The binder covers a surface of a BolA family transcriptional regulator from Pseudomonadota made of a helix, neighbouring strands and their loops. Exposed hydrophobic side chains lie here beside charged ones and a strand edge open to hydrogen bonding.

Target sequence: MIQDIIKQRLAFLEPSHISLKDLSDLHKGHTGNTGGGHFDLEITSSHFLGKSTIMRHRLVYDALKDLIPEKIHALSIKADLP

Starting minibinder, 89 residues: QYESDDEIYERAGEIAKNVFEEHGLEFDPNKHEGQIAYLAYLARQAYFDGDKEKSARYKKQALELLVEKVGDEEKAKEVLDSILERIFQ

This is the structural model for those sequences.
């Protein structure tokens, strides 16, 4: 469910590759967790051309901002060019 | 004199990296460190838009991730305060 929503939100990047892992079980015991999940995102998109790593991540975070922190507690991002 | 949002965000990333390194912490933008920088940026933007409550919520979220990273609430506060002090300039 949430993984499908995340992929739909990132569709504007027209990814040639997208992989999303739910790592929430590996992070149990975190203090202050708001109930959102821990996710590891790998995404390949030509929309990242000419952007630094942090600017590529901004495109992702901005698309998912309303899901943080209630659905997404923490998101790791590997954002590559094709 | 006037910074674009992109310029502010780039600066936020550099500040976060520098502050982490000053405290002996690794900064990997692909990991939670990148999200901490994003949240600090959002806290600044909300504050200057006049929404102090939203700014405080972003700061709290950034602190929570930092506590997870460093395992020490007082050190996490020091690091975050240093980041925010520089970003808000």

All structures and outcomes here come from comparing computed predictions, and none is measured.

The binder's first helix sets Tyr9 against target Ile54, Met55 and Arg58, and the following loop reaches target His57 and Ile77. Its second helix places Gln35 and Tyr38 on target Tyr61, while its third meets target His73. Mutations are always in the binder and are made on the reference, the best design so far, initially the starting sequence.

## Design 1

Owing to aspartate 6 to tyrosine, tyrosine 41 to glutamine, glutamate 64 to tryptophan and glutamate 68 to alanine, the predicted complex weakens greatly. In the reference, binder Asp6 and Tyr41 hold target Arg58, and binder Glu68 hydrogen-bonds to target His73. Losing these partners may be responsible, but the mutant cannot be placed reliably.

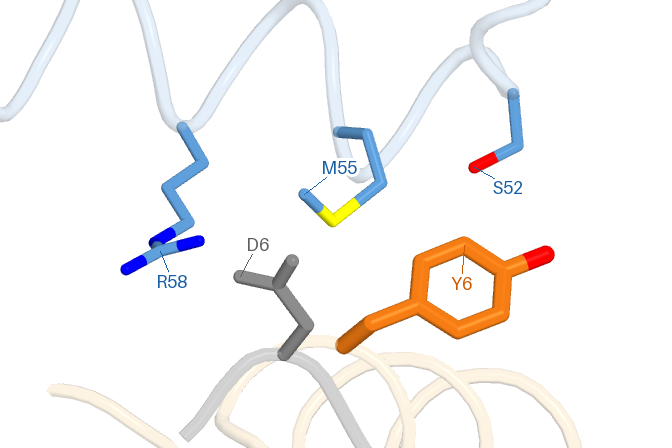
Aspartate 6 to tyrosine near target Met55 and Arg58, with the old side chain gray, the new one orange and target residues blue. Throughout, dashed lines are the polar contacts of just the one model drawn; some don't hold up in repeat predictions, and the text doesn't count them.

## Design 2

For aspartate 6 to glutamate, lysine 31 to glycine, tyrosine 58 to glutamine and leucine 65 to valine, predicted affinity is about unchanged. Binder Glu6 still lies against target Met55 but lacks the salt bridge, and the shorter Val65 only grazes target His73. A new hydrogen bond from binder Glu68 to target His38 may compensate. The reference stays.

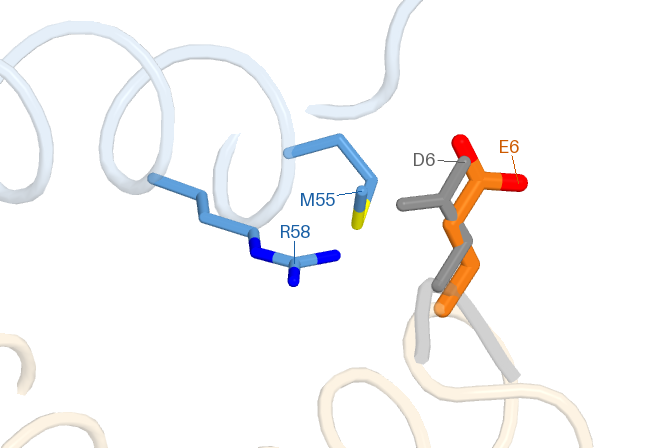
Aspartate 6 to glutamate beside target Met55 and Arg58.

## Design 3

With tyrosine 41 to aspartate and leucine 65 to threonine in place, modelled binding is weaker than for the reference. Binder Asp41 scarcely reaches target Arg58, and binder Thr65 leaves target His73. A complementary charge seems to be of little use on a side chain too short to deliver it.

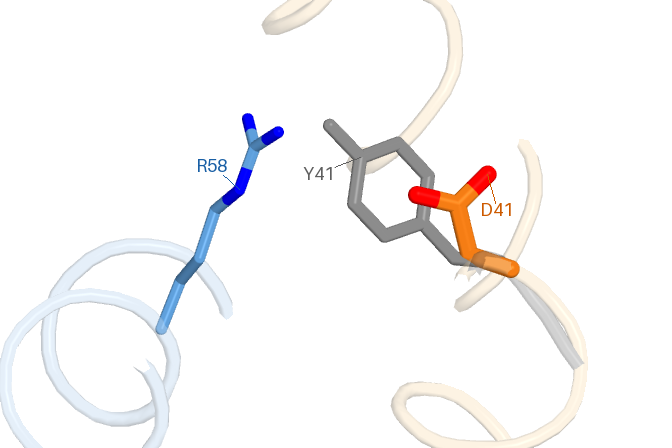
Tyrosine 41 to aspartate, shown with target Arg58.

## Design 4

Consider aspartate 6 to leucine, proline 29 to leucine and glutamate 68 to glutamine, which together worsen predicted binding. In the binder's loop, Leu29 adds contact with target Ile54. However, the salt bridge to target Arg58 disappears, as does packing against target His30 and His73, and these losses plausibly outweigh the gain.

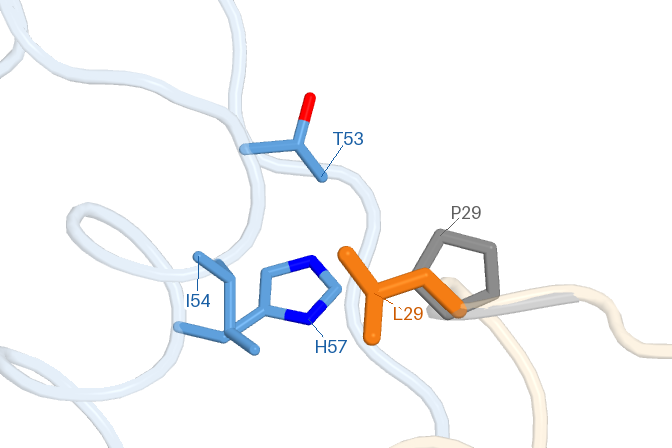
Proline 29 to leucine near target Thr53, Ile54 and His57.

## Design 5

Probably, aspartate 5 to glutamate, aspartate 6 to glutamate, glycine 13 to phenylalanine and histidine 32 to glycine leave the binder about as tightly bound, as modelled. The salt bridge to target Arg58 passes from binder position 6 to 5. Binder Phe13 settles against target Ile54, while Gly32 gives up target Ala74. The exchanges appear to cancel, and the reference stays.

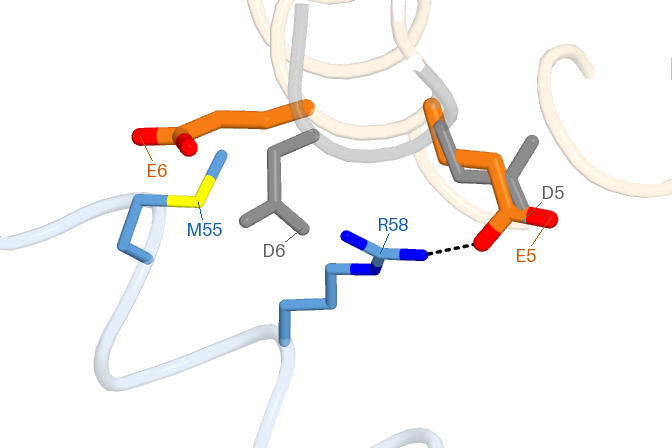
Aspartates 5 and 6 to glutamate beside target Met55 and Arg58.

## Design 6

Taken as a pair, aspartate 5 to glutamate and tyrosine 38 to phenylalanine are predicted to bind the target less tightly than the reference does. Binder Glu5 gains a salt bridge to target Arg58. Binder Phe38 stays on target Tyr61 but, lacking a hydroxyl, cannot hydrogen-bond to target Asp62. Since Glu5 also occurs in the neutral design 5, the missing hydroxyl is the likelier cause.

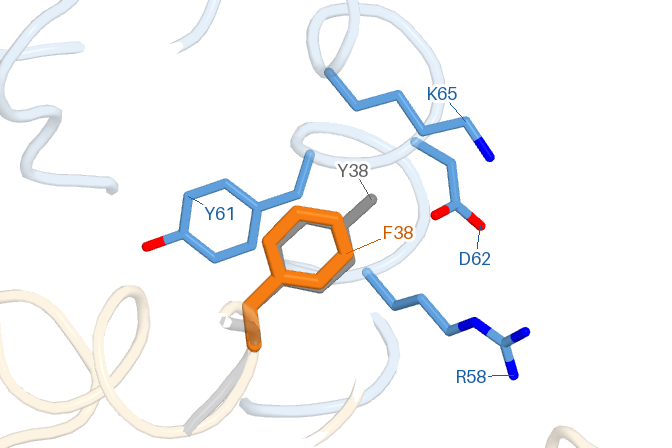
Tyrosine 38 to phenylalanine among target Tyr61, Asp62 and Lys65.

## Design 7

Owing to histidine 32 to isoleucine, glycine 34 to isoleucine and glutamine 35 to valine, the computed complex weakens sharply, and its geometry becomes uncertain. In the reference, binder Gln35 hydrogen-bonds to the backbone of target His73 and Leu75, which a valine side chain cannot do. Added bulk at binder position 34 may also crowd target Tyr61.

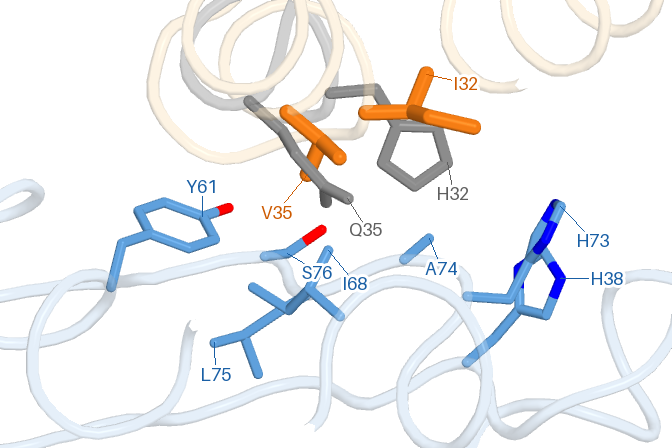
Glutamine 35 to valine and histidine 32 to isoleucine near target Tyr61, His73, Ala74 and Leu75.

## Design 8

For tyrosine 9 to isoleucine and leucine 65 to lysine, the prediction is a large loss of affinity. No dependable arrangement emerges, so we reason from the reference. Isoleucine probably cannot span target Ile54, Met55 and Arg58 as the ring does, and lysine brings a charge where leucine rests on target His73.

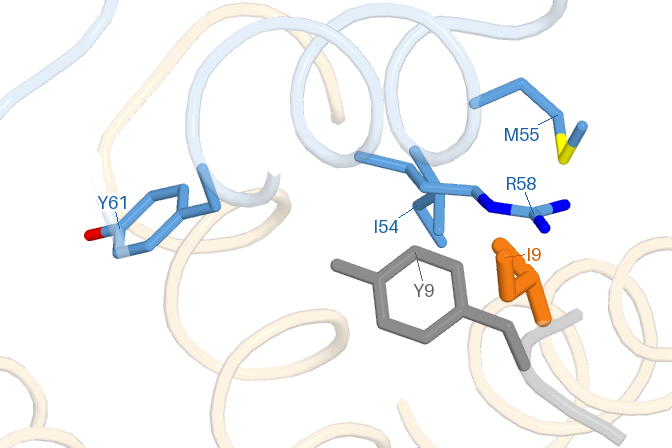
Tyrosine 9 to isoleucine facing target Ile54, Met55 and Arg58.

## Design 9

With tyrosines 38 and 41 to phenylalanine, glutamate 64 to phenylalanine and glutamate 68 to valine in place, expected binding is far weaker than for the reference. The new rings all touch the target, but hydrogen bonds to target Asp62, Arg58 and His73 vanish. Hydrophobic contact apparently cannot replace them all, although their separate costs are unknown.

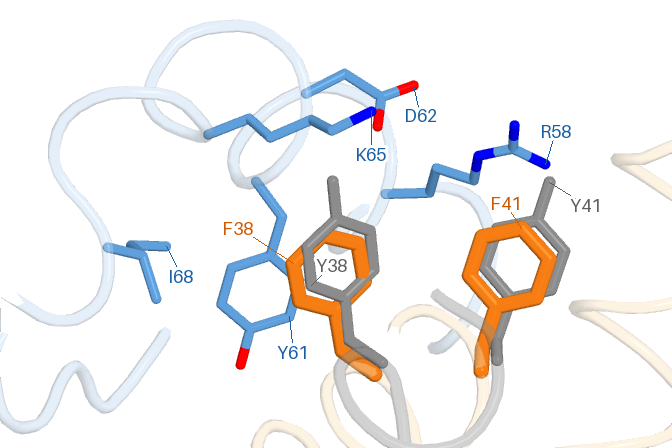
Tyrosines 38 and 41 to phenylalanine beside target Arg58, Tyr61 and Asp62.

## Design 10

Consider tyrosine 9 to aspartate and lysine 31 to tryptophan, which greatly worsen predicted binding and leave the binder's placement unresolved. Binder Lys31 is marginal to the reference interface, whereas Tyr9 is central. Suspicion therefore falls on putting a small charged group against the hydrophobic target Ile54 and Met55.

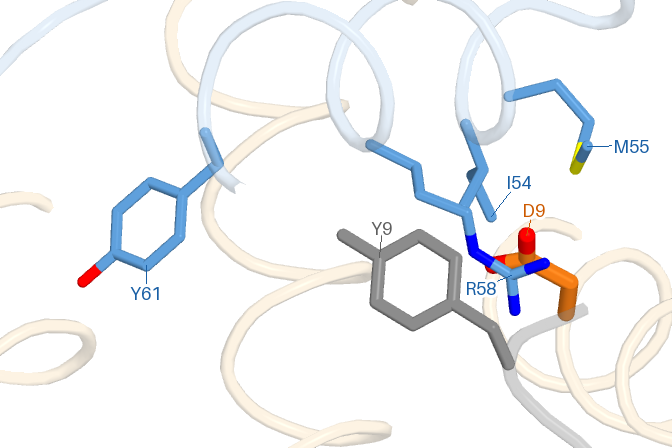
Tyrosine 9 to aspartate facing target Ile54, Met55 and Arg58.

## Design 11

Probably, aspartate 5 to serine and histidine 32 to threonine leave the binder more tightly bound, according to the prediction. Binder Ser5 keeps the backbone hydrogen bond to target Arg58 and adds one through its hydroxyl. This may explain the gain, since binder Thr32 only brushes target Ala74 and Ser76. This design becomes the reference.

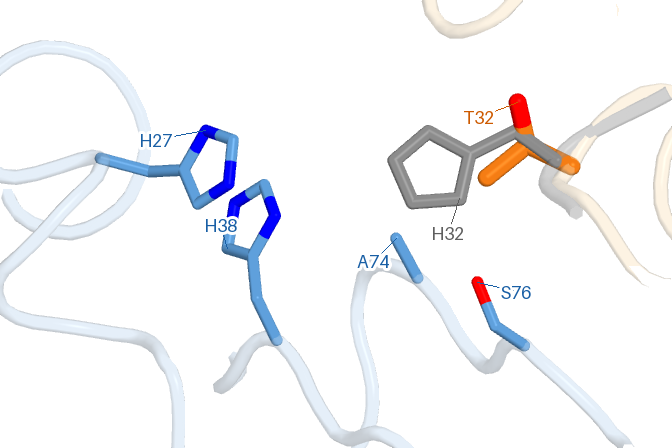
Histidine 32 to threonine near target Ala74 and Ser76.

## Design 12

Taken together, asparagine 30 to aspartate, tyrosine 41 to phenylalanine and glutamine 45 to glutamate give a variant expected to bind more tightly than the reference. Binder Asp30 preserves the hydrogen bonds to target His57 and Ile77. Binder Phe41 lies against target Arg58 instead of hydrogen-bonding to it, and binder Glu45 makes no lasting contact. The contacts do not explain the gain. All three mutations are carried forward.

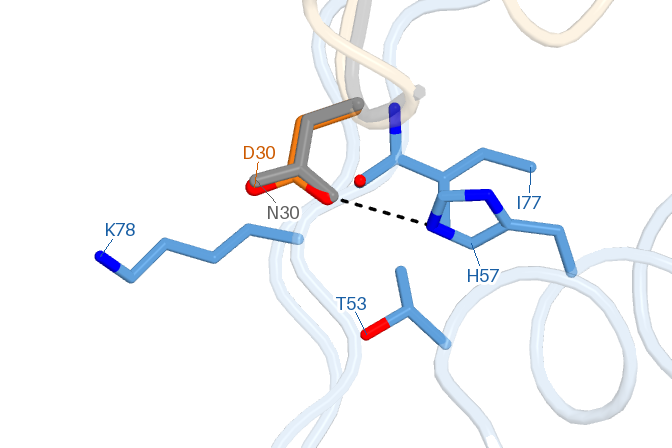
Asparagine 30 to aspartate beside target His57 and Ile77.

## Design 13

Owing to glutamine 1 to asparagine, isoleucine 8 to alanine, alanine 37 to leucine and isoleucine 83 to alanine, the modelled complex strengthens. Of the new residues only Leu37, in the second helix, reaches the target, covering its Ile54, which binder Glu10 now touches too. Burying this hydrophobic side chain plausibly helps. All four mutations enter the reference.

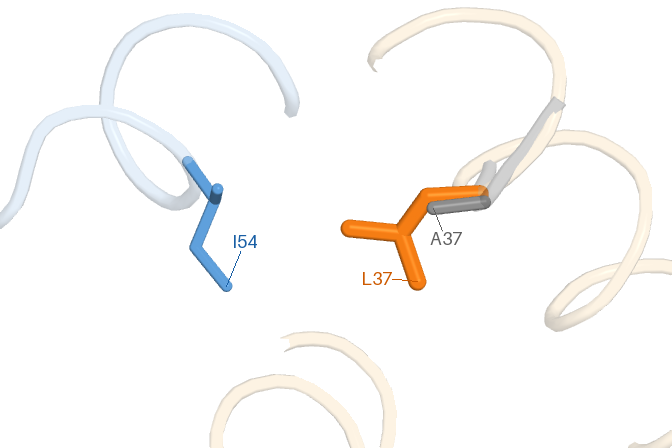
Alanine 37 to leucine, shown with target Ile54.

## Design 14

For phenylalanine 41 to isoleucine, leucine 42 to lysine, leucine 65 to arginine and glutamate 68 to arginine, the predicted outcome is a steep loss of affinity. Both arginines hydrogen-bond to target His73, but binder positions 41 and 42 lose their hold on target Arg58 and Lys65. Extra positive charge may also suit this basic surface poorly.

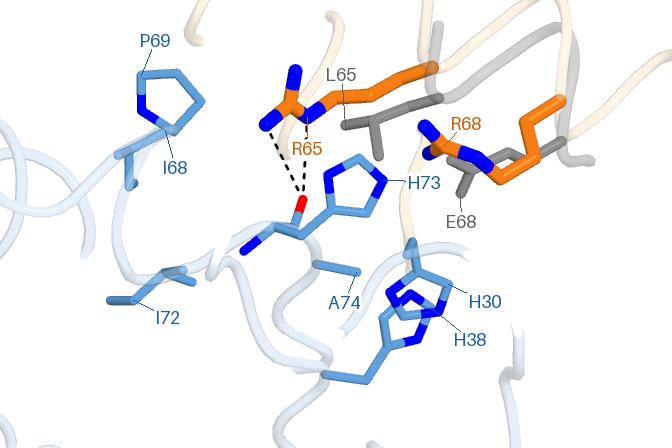
Glutamate 68 and leucine 65 to arginine around target His30 and His73.

## Design 15

With glycine 13 to isoleucine, threonine 32 to leucine, leucine 39 to tryptophan and phenylalanine 41 to lysine in place, computed binding is much weaker than for the reference. Binder Lys41 puts a positive charge beside target Arg58, which loses its salt bridge to binder Asp6. Repulsion likely outweighs the new packing by binder Ile13 and Trp39.

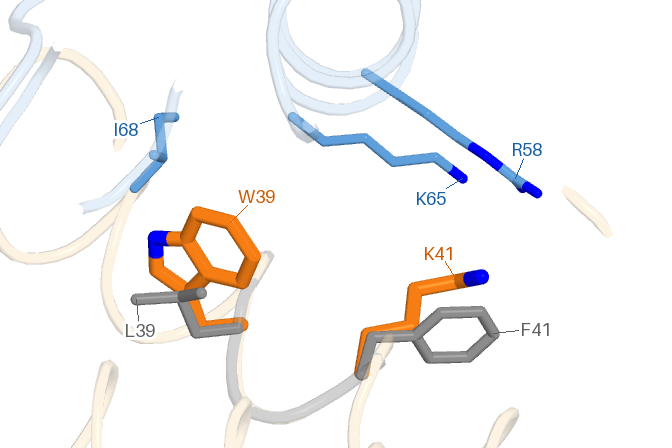
Leucine 39 to tryptophan and phenylalanine 41 to lysine near target Arg58, Lys65 and Ile68.

## Design 16

Consider glycine 13 to methionine, aspartate 30 to phenylalanine, leucine 39 to tryptophan and glutamate 68 to serine, which severely worsen predicted binding. The three larger side chains all add packing. Yet binder Phe30 loses the hydrogen bond to target His57, and binder Ser68 falls short of target His30 and His73. Again, bulk seems a poor substitute for polar contacts.

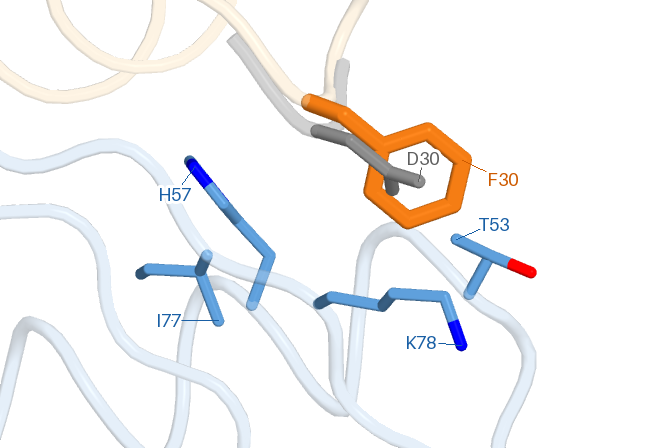
Aspartate 30 to phenylalanine among target Thr53, His57, Ile77 and Lys78.

## What this target wants

Design 13 is the best overall, with predicted binding far stronger than at the start. It combines the mutations of designs 11, 12 and 13.

Final sequence: NYESSDEAYERAGEIAKNVFEEHGLEFDPDKTEGQILYLAFLAREAYFDGDKEKSARYKKQALELLVEKVGDEEKAKEVLDSALERIFQ

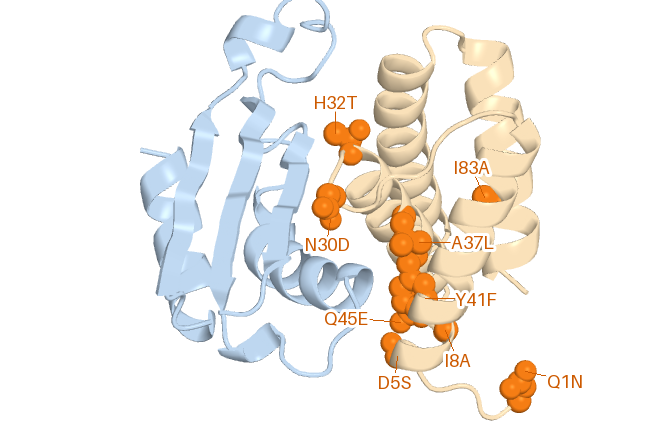
The whole final complex, with the target pale blue, the binder pale orange and side chains that differ from the start as orange spheres.

Because the mutations come in groups, preferences at single positions remain inferences. The predictions favor covering target Ile54 and Met55 with an aromatic ring at binder position 9, supported by leucine at 37. Around target Arg58, they favor a small hydroxyl side chain at binder position 5, an acid at 6 and an aromatic ring at 41.

Elsewhere they favor keeping polar groups with the reach to meet their partners: binder Asp30 for target His57, binder Gln35 for the target backbone, binder Tyr38 for target Asp62, and binder Glu68, beside Leu65, for target His73. They disfavor removing the rings at binder positions 9 and 41, bringing positive charge near target Arg58, and trading several hydrogen bonds for hydrophobic bulk.